Designing a nanobody against a Bacillus wiedmannii acetyltransferase

How can a binder grip a surface where carboxylates, which are costly to bury without a partner, lie among hydrophobic side chains and exposed strand backbone? This site on a GNAT family acetyltransferase from Bacillus wiedmannii poses that problem. All structures and binding effects described here come from a predictive model, not from experiments.

Target sequence: MDAYKVKIDHVEYEVEKTLKETNGYVFLVEFAGGSQWVDEDDTREVLFECDECGRETWVEAGTWALNRGFCYSCNCDYEGG

Starting nanobody: QVQLVESGGGLVQAGGSLRLSCGASGTTSSIAYMGWYRQASGKQRELVASINSDGGANYADSVKGRFTISRDNAKNTVYLQMNSLKPEDTAVYYCKAIEIYDDYANSYWGQGTQVTVSS

Structure prediction before any mutation:
Amino acid sequence: MDAYKVKIDHVEYEVEKTLKETNGYVFLVEFAGGSQWVDEDDTREVLFECDECGRETWVEAGTWALNRGFCYSCNCDYEGG
Amino acid sequence: QVQLVESGGGLVQAGGSLRLSCGASGTTSSIAYMGWYRQASGKQRELVASINSDGGANYADSVKGRFTISRDNAKNTVYLQMNSLKPEDTAVYYCKAIEIYDDYANSYWGQGTQVTVSS
Repeated sequence: MDAYKVKIDHVEYEVEKTLKETNGYVFLVEFAGGSQWVDEDDTREVLFECDECGRETWVEAGTWALNRGFCYSCNCDYEGG
Repeated sequence: QVQLVESGGGLVQAGGSLRLSCGASGTTSSIAYMGWYRQASGKQRELVASINSDGGANYADSVKGRFTISRDNAKNTVYLQMNSLKPEDTAVYYCKAIEIYDDYANSYWGQGTQVTVSS
């Protein structure tokens, strides 16, 4: 999964790079003063292209959907729902 | 394999100060991200402050102006200076470190240190 944007305190920021870590993601986020590494837990929502259906989607940080790289709908189907 | 050891927690009166330290061992590379998180009883863990290797720092709104994060890159150690402590700052404080590689990252958590602020 490669994120396009993250929301931090209701503000959207562009993501330069996404790396998977043990239990989530870390993002290189573009700020006015330069890019900084931001942990998934520091973000509210992440915008990415769903790995299953290919649609752009916002998903909350700390969810199984984001961990899998799925939109909520595709994650529900994966979980048998 | 990185290991994180927190220290500096304890019991303090409201209005007091504590300084937390977290040392990272088991790595010779610089750690790109170090941060402090806290978890109060019955609440979700929340970011308190984080710092990148270039010194760029971020703070939760609830601690801005009272807490200061800093790091010593040579020692792979992060510090949290906590001033003007309030009872609502009572929590277990955890250190997190993230090593960044070209294609992946590794994250590590400390065991936590209790901070208790009495009124």

Residues are numbered sequentially along each chain, without an antibody numbering scheme. Target residues are marked as such, and all others are the binder's. Each design is built on and compared with the current lead, initially the starting nanobody.

1. What does N58->L do in CDR2, where the asparagine has no steady contact? The design is predicted to bind more tightly and becomes the current lead. Leucine settles against target F31 and V38, probably helping by covering hydrophobic surface.

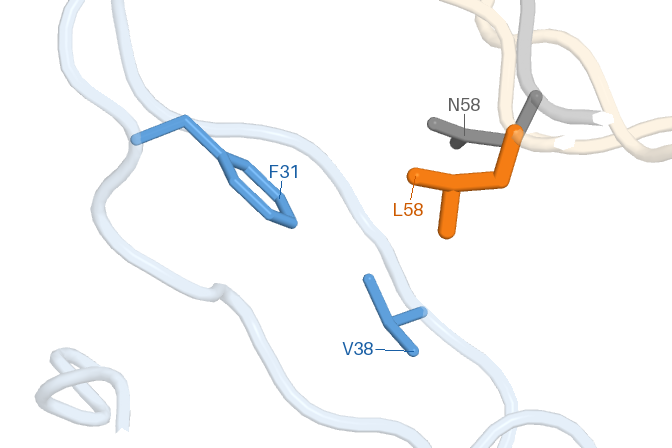
N58->L beside target F31 and V38, with the old side chain gray, the new one orange and target residues blue. Throughout, dashed lines are the polar contacts of just the one model drawn; some don't hold up in repeat predictions, and the text doesn't count them.

2. How does I98->T fare in CDR3, where isoleucine rests on target D39? By the model, binding is far less likely. Threonine only grazes target V26, and Y33 loses its hydrogen bond to target D42. The smaller, polar side chain probably fills this space poorly.

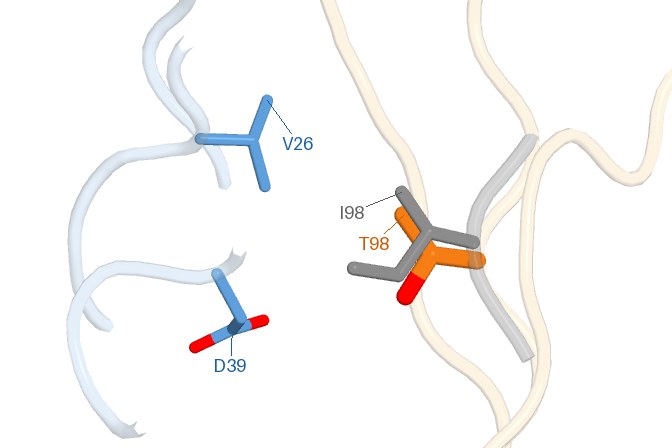
I98->T with target V26 and D39.

3. What follows from Y33->F and Y101->F? Y33 in CDR1 lies against target D39 and D42, hydrogen-bonding to the latter, while Y101 in CDR3 brushes target L19. Predicted binding is much weaker. F33 keeps only the target D39 contact, and F101 still brushes target L19. The lost hydrogen bond is a plausible cause, though neither substitution is tested alone.

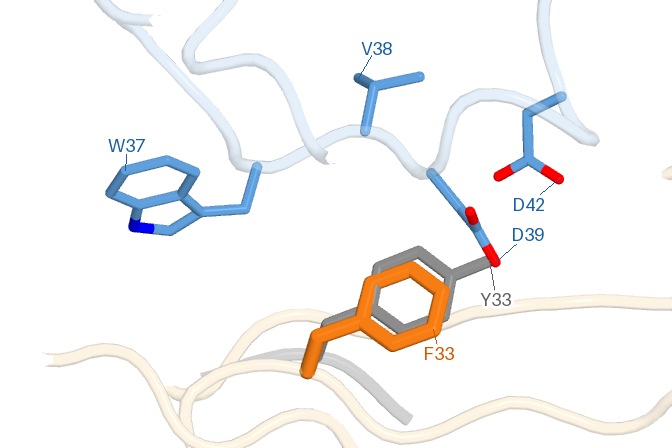
Y33->F with target W37, V38, D39 and D42.

4. What about G56->D in CDR2, where glycine skims target Q36? The model makes this design less likely to bind. Aspartate presses against target Q36, and K96 gains a salt bridge to target D41, so the contacts do not explain the decline.

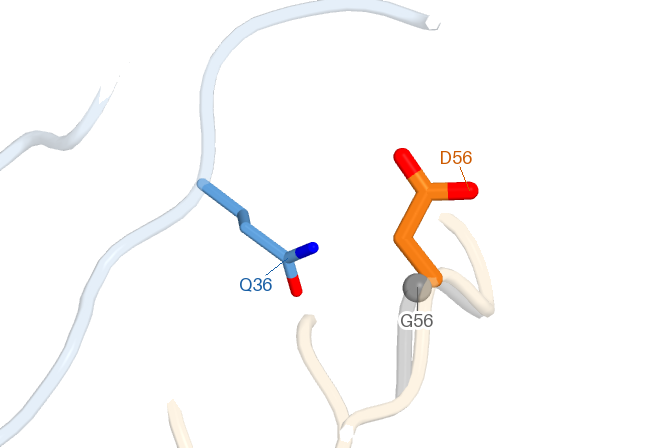
G56->D with target Q36.

5. How does S107->L affect CDR3, where serine hydrogen-bonds to target E21? The design is predicted to bind much more weakly. Leucine lies against target E21, which loses both that hydrogen bond and its salt bridge to K96. Crowding a carboxylate while removing its partners is probably costly.

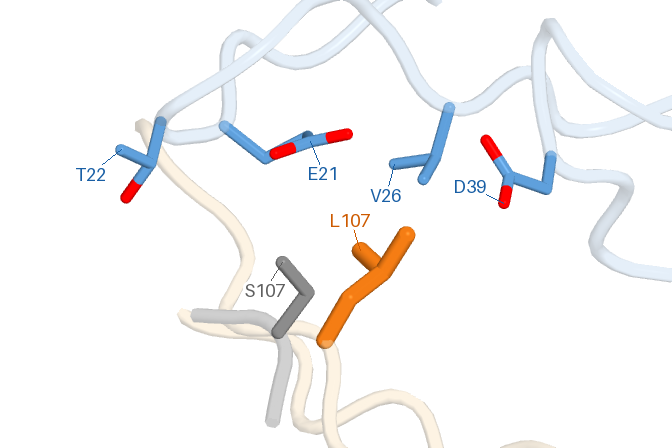
S107->L with target E21, T22, V26 and D39.

6. What happens with N52->A? This CDR2 asparagine touches target Q36 and W37 and hydrogen-bonds to the latter's backbone. Binding becomes less likely, by the model. Alanine retains only the target Q36 contact, suggesting that the amide helps secure the strand.

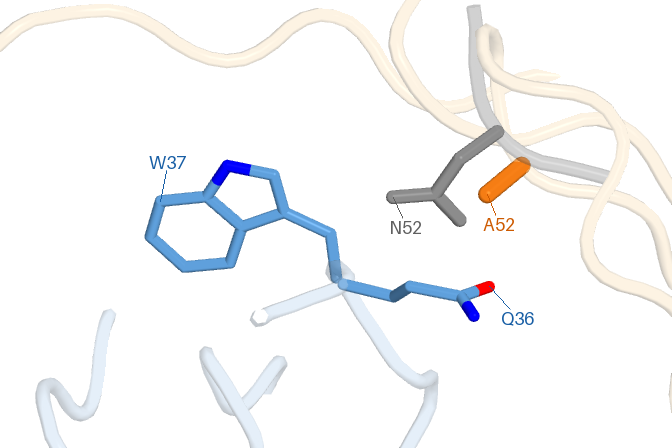
N52->A with target Q36 and W37.

7. What comes of S50->L and I98->L? S50 in CDR2 grazes target D42, and I98 rests on target D39. The model rates binding far less likely and cannot place the nanobody reliably, so there are no contacts to interpret.

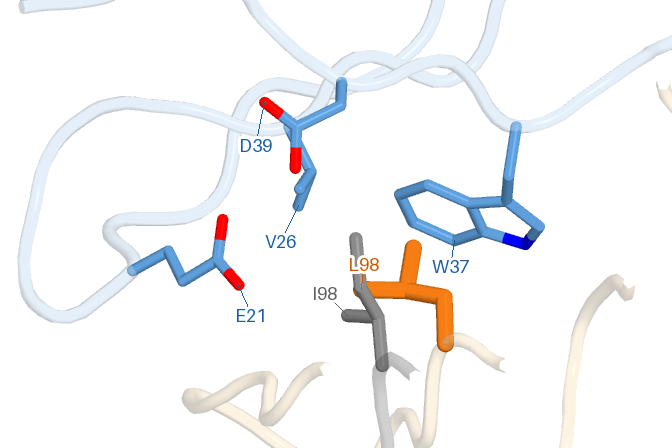
I98->L with target E21, V26, W37 and D39.

8. How do N52->Y, G56->L and I100->F fare together? N52 holds target Q36 and W37, G56 skims target Q36, and I100 in CDR3 meets target L19, V26 and W37. This design is much less likely to bind, by the model. No dependable pose emerges, perhaps because three larger side chains overfill the interface.

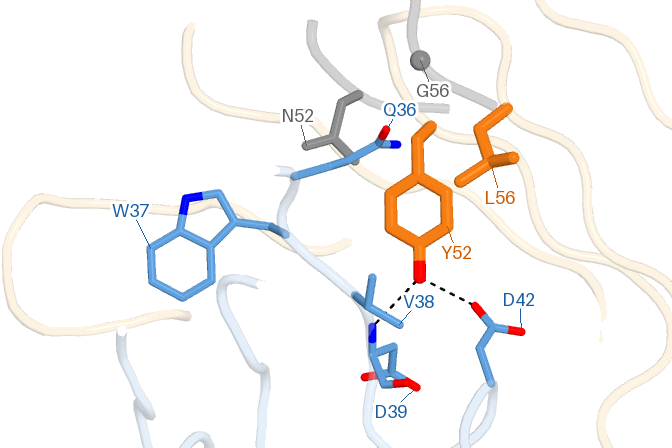
N52->Y and G56->L with target Q36, W37, V38, D39 and D42.

9. What does S107->G do, given serine's hydrogen bond to target E21? Predicted binding is essentially unchanged, and the current lead stays. Glycine just brushes target E21 and T22, and the K96 salt bridge survives. The hydroxyl seems dispensable, which points to bulk or the lost bridge as leucine's problem.

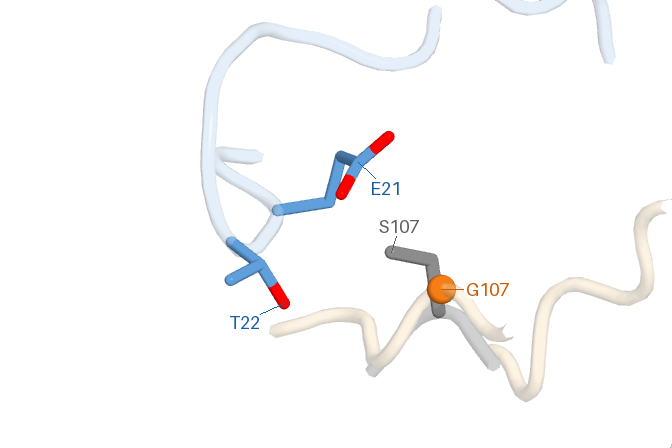
S107->G with target E21 and T22.

10. What results from A32->L, D54->N and A105->I? A32 in CDR1 touches target W37, D54 in CDR2 grazes target S35, and A105 in CDR3 shares a backbone hydrogen bond with target K20. The modelled likelihood of binding falls sharply. No trustworthy pose is found, and the cause cannot be assigned to one substitution.

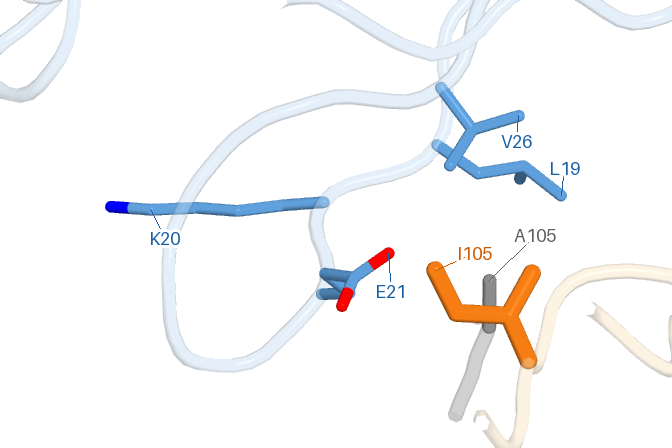
A105->I with target L19, K20, E21 and V26.

11. What do Y33->Q, G56->N and L58->N do together? Y33 contacts target D39 and D42, G56 skims target Q36, and L58 covers target F31 and V38. The design is predicted to bind more weakly. The pose shifts: Q33 hydrogen-bonds to target Q36 and the backbone of target W37, N56 makes a backbone hydrogen bond with target Q36, and N58 touches target F31 and Q36. Giving up leucine may outweigh the new bonds.

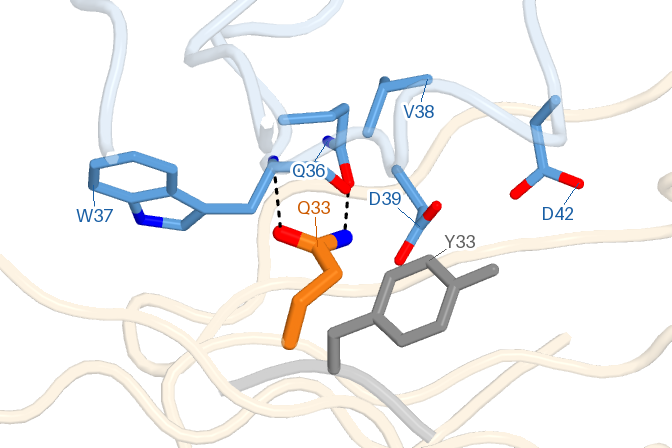
Y33->Q with target Q36, W37, V38, D39 and D42.

12. How do A32->V and S107->V fare, replacing residues that contact target W37 and E21, respectively? Much weaker binding is predicted. V32 still touches target W37, while V107 lies against target E21, which again loses its bridge to K96. That loss probably contributes.

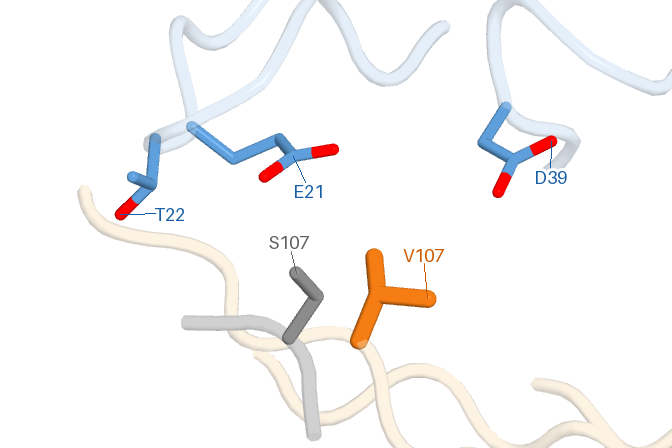
S107->V with target E21, T22 and D39.

13. What happens with L58->W, where leucine covers target F31 and V38? By the model, this design is far less likely to bind. Tryptophan meets target F31 and Q36 in a shifted pose, and Y33 loses target D39 and D42. The ring may be too large for leucine's niche.

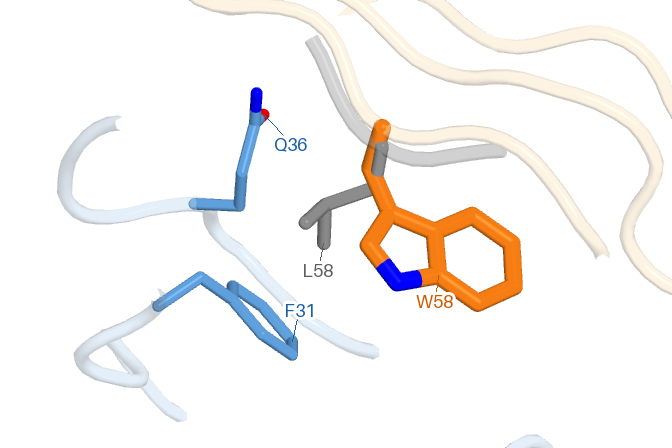
L58->W with target F31 and Q36, the old binder laid onto the new pose.

14. What does N52->D do to a residue that holds target Q36 and the backbone of target W37? Predicted binding weakens greatly. Aspartate keeps only the target Q36 contact. Though similar in shape, it lacks asparagine's hydrogen-bond donor and brings negative charge to an acidic target, a likely reason it fares worse than alanine.

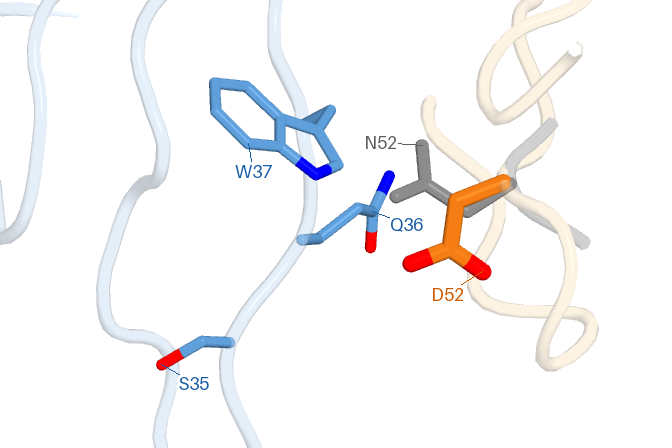
N52->D with target S35, Q36 and W37.

15. What follows from Y33->F, A57->G and S107->Y? Y33 and S107 hydrogen-bond to target D42 and E21, respectively, and A57 in CDR2 grazes target Q36. Binding is far less likely, by the model. The nanobody has no reliable placement, so the individual effects remain unknown.

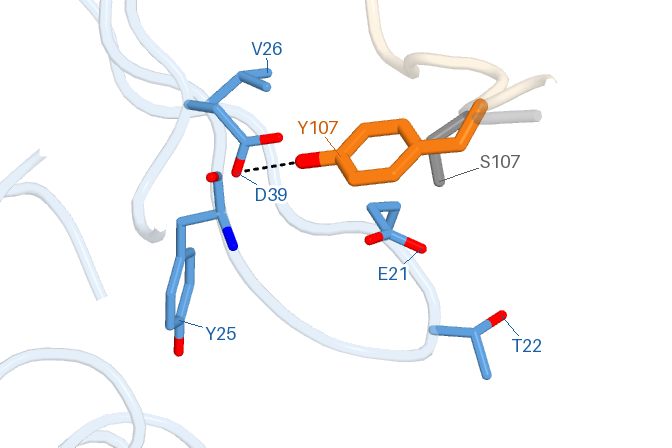
S107->Y with target E21, T22, Y25, V26 and D39.

16. What does S107->V do alone, replacing the hydrogen-bond partner of target E21? The model predicts weaker binding. Valine rests on target E21 and the K96 bridge disappears, supporting the idea that nonpolar bulk disrupts that pairing in this pose. The steeper fall in design 12 suggests that A32->V adds a cost there.

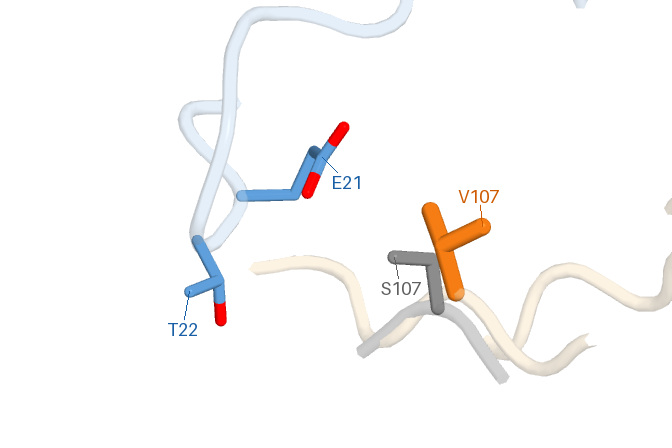
S107->V with target E21 and T22.

17. How do Y33->Q, G56->D and Y104->Q fare together? Y33 contacts target D39 and D42, G56 skims target Q36, and Y104 in CDR3 brushes target L19 and K20. The design is predicted to bind more tightly and becomes the current lead. The pose shifts, with Q33 hydrogen-bonding to target Q36 and the backbone of target W37, and N52 moving to the backbone of target S35. D56 makes a backbone hydrogen bond with target Q36, while Q104 only grazes target K20. This resembles design 11 with L58 retained, which may explain the difference, but no substitution can take sole credit.

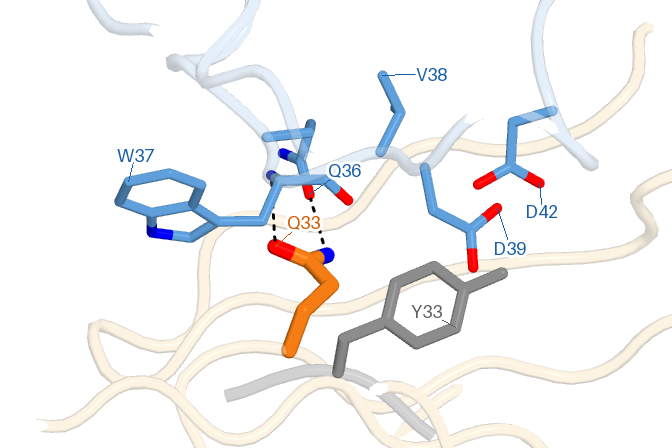
Y33->Q with target Q36, W37, V38, D39 and D42.

18. What comes of D103->E and S107->I in CDR3? D103 brushes target L19, and S107 now hydrogen-bonds to target E21 and D39. Binding is more likely, by the model, and this design becomes the current lead. The longer E103 forms a salt bridge with target K17 and rests on target L19, while I107 fits against target E21, V26 and D39. The shifted pose may accommodate bulk at 107, or E103 may offset its cost.

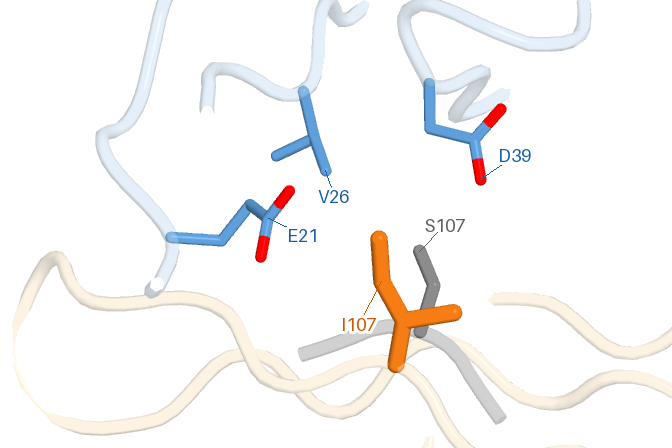
S107->I with target E21, V26 and D39.

19. What do D54->E and D102->G do, when neither old residue has a steady contact? Predicted binding stays about level, and the current lead is kept. E54 remains unengaged and G102 only skims target L19, so these positions probably contribute little in this pose.

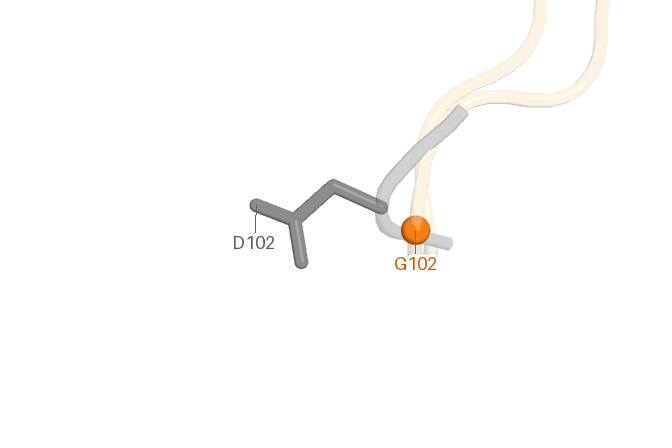
D102->G, with no target residue close enough to be drawn.

The best overall is design 18, carrying Y33->Q, G56->D, L58 in place of the original asparagine, D103->E, Y104->Q and S107->I. Its modelled interface is confident, and it is predicted to bind far more tightly than the starting nanobody.

Final nanobody: QVQLVESGGGLVQAGGSLRLSCGASGTTSSIAQMGWYRQASGKQRELVASINSDGDALYADSVKGRFTISRDNAKNTVYLQMNSLKPEDTAVYYCKAIEIYDEQANIYWGQGTQVTVSS

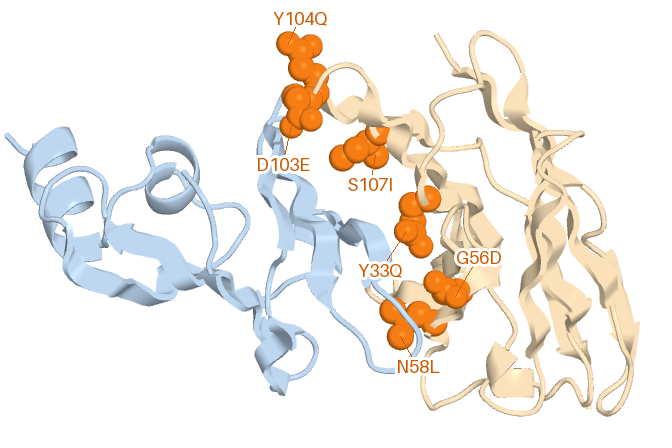
The final complex, with the target pale blue, the binder pale orange and side chains that differ from the start as orange spheres.

What does this target want from a binder? The predictions favor neutral amides at 33 and 52 along the target strand from S35 to W37, supported by backbone hydrogen bonds from D56 and A105. They favor medium aliphatic side chains on the hydrophobic patches: L58 on target F31, I98 on target W37 and V38, and I100 on target L19 and W37. The target's charges find partners too. K96 pairs with target D39 and D42, framework R45 with target D41, and E103 with target K17, while framework Y37 hydrogen-bonds to target D42.

The predictions argue against alanine or aspartate at 52, tryptophan at 58, threonine at 98, and enlarging several contact residues at once. Position 107 depends on context: serine or glycine suits the original pose, and isoleucine is favored only as tested, alongside E103 in the shifted one.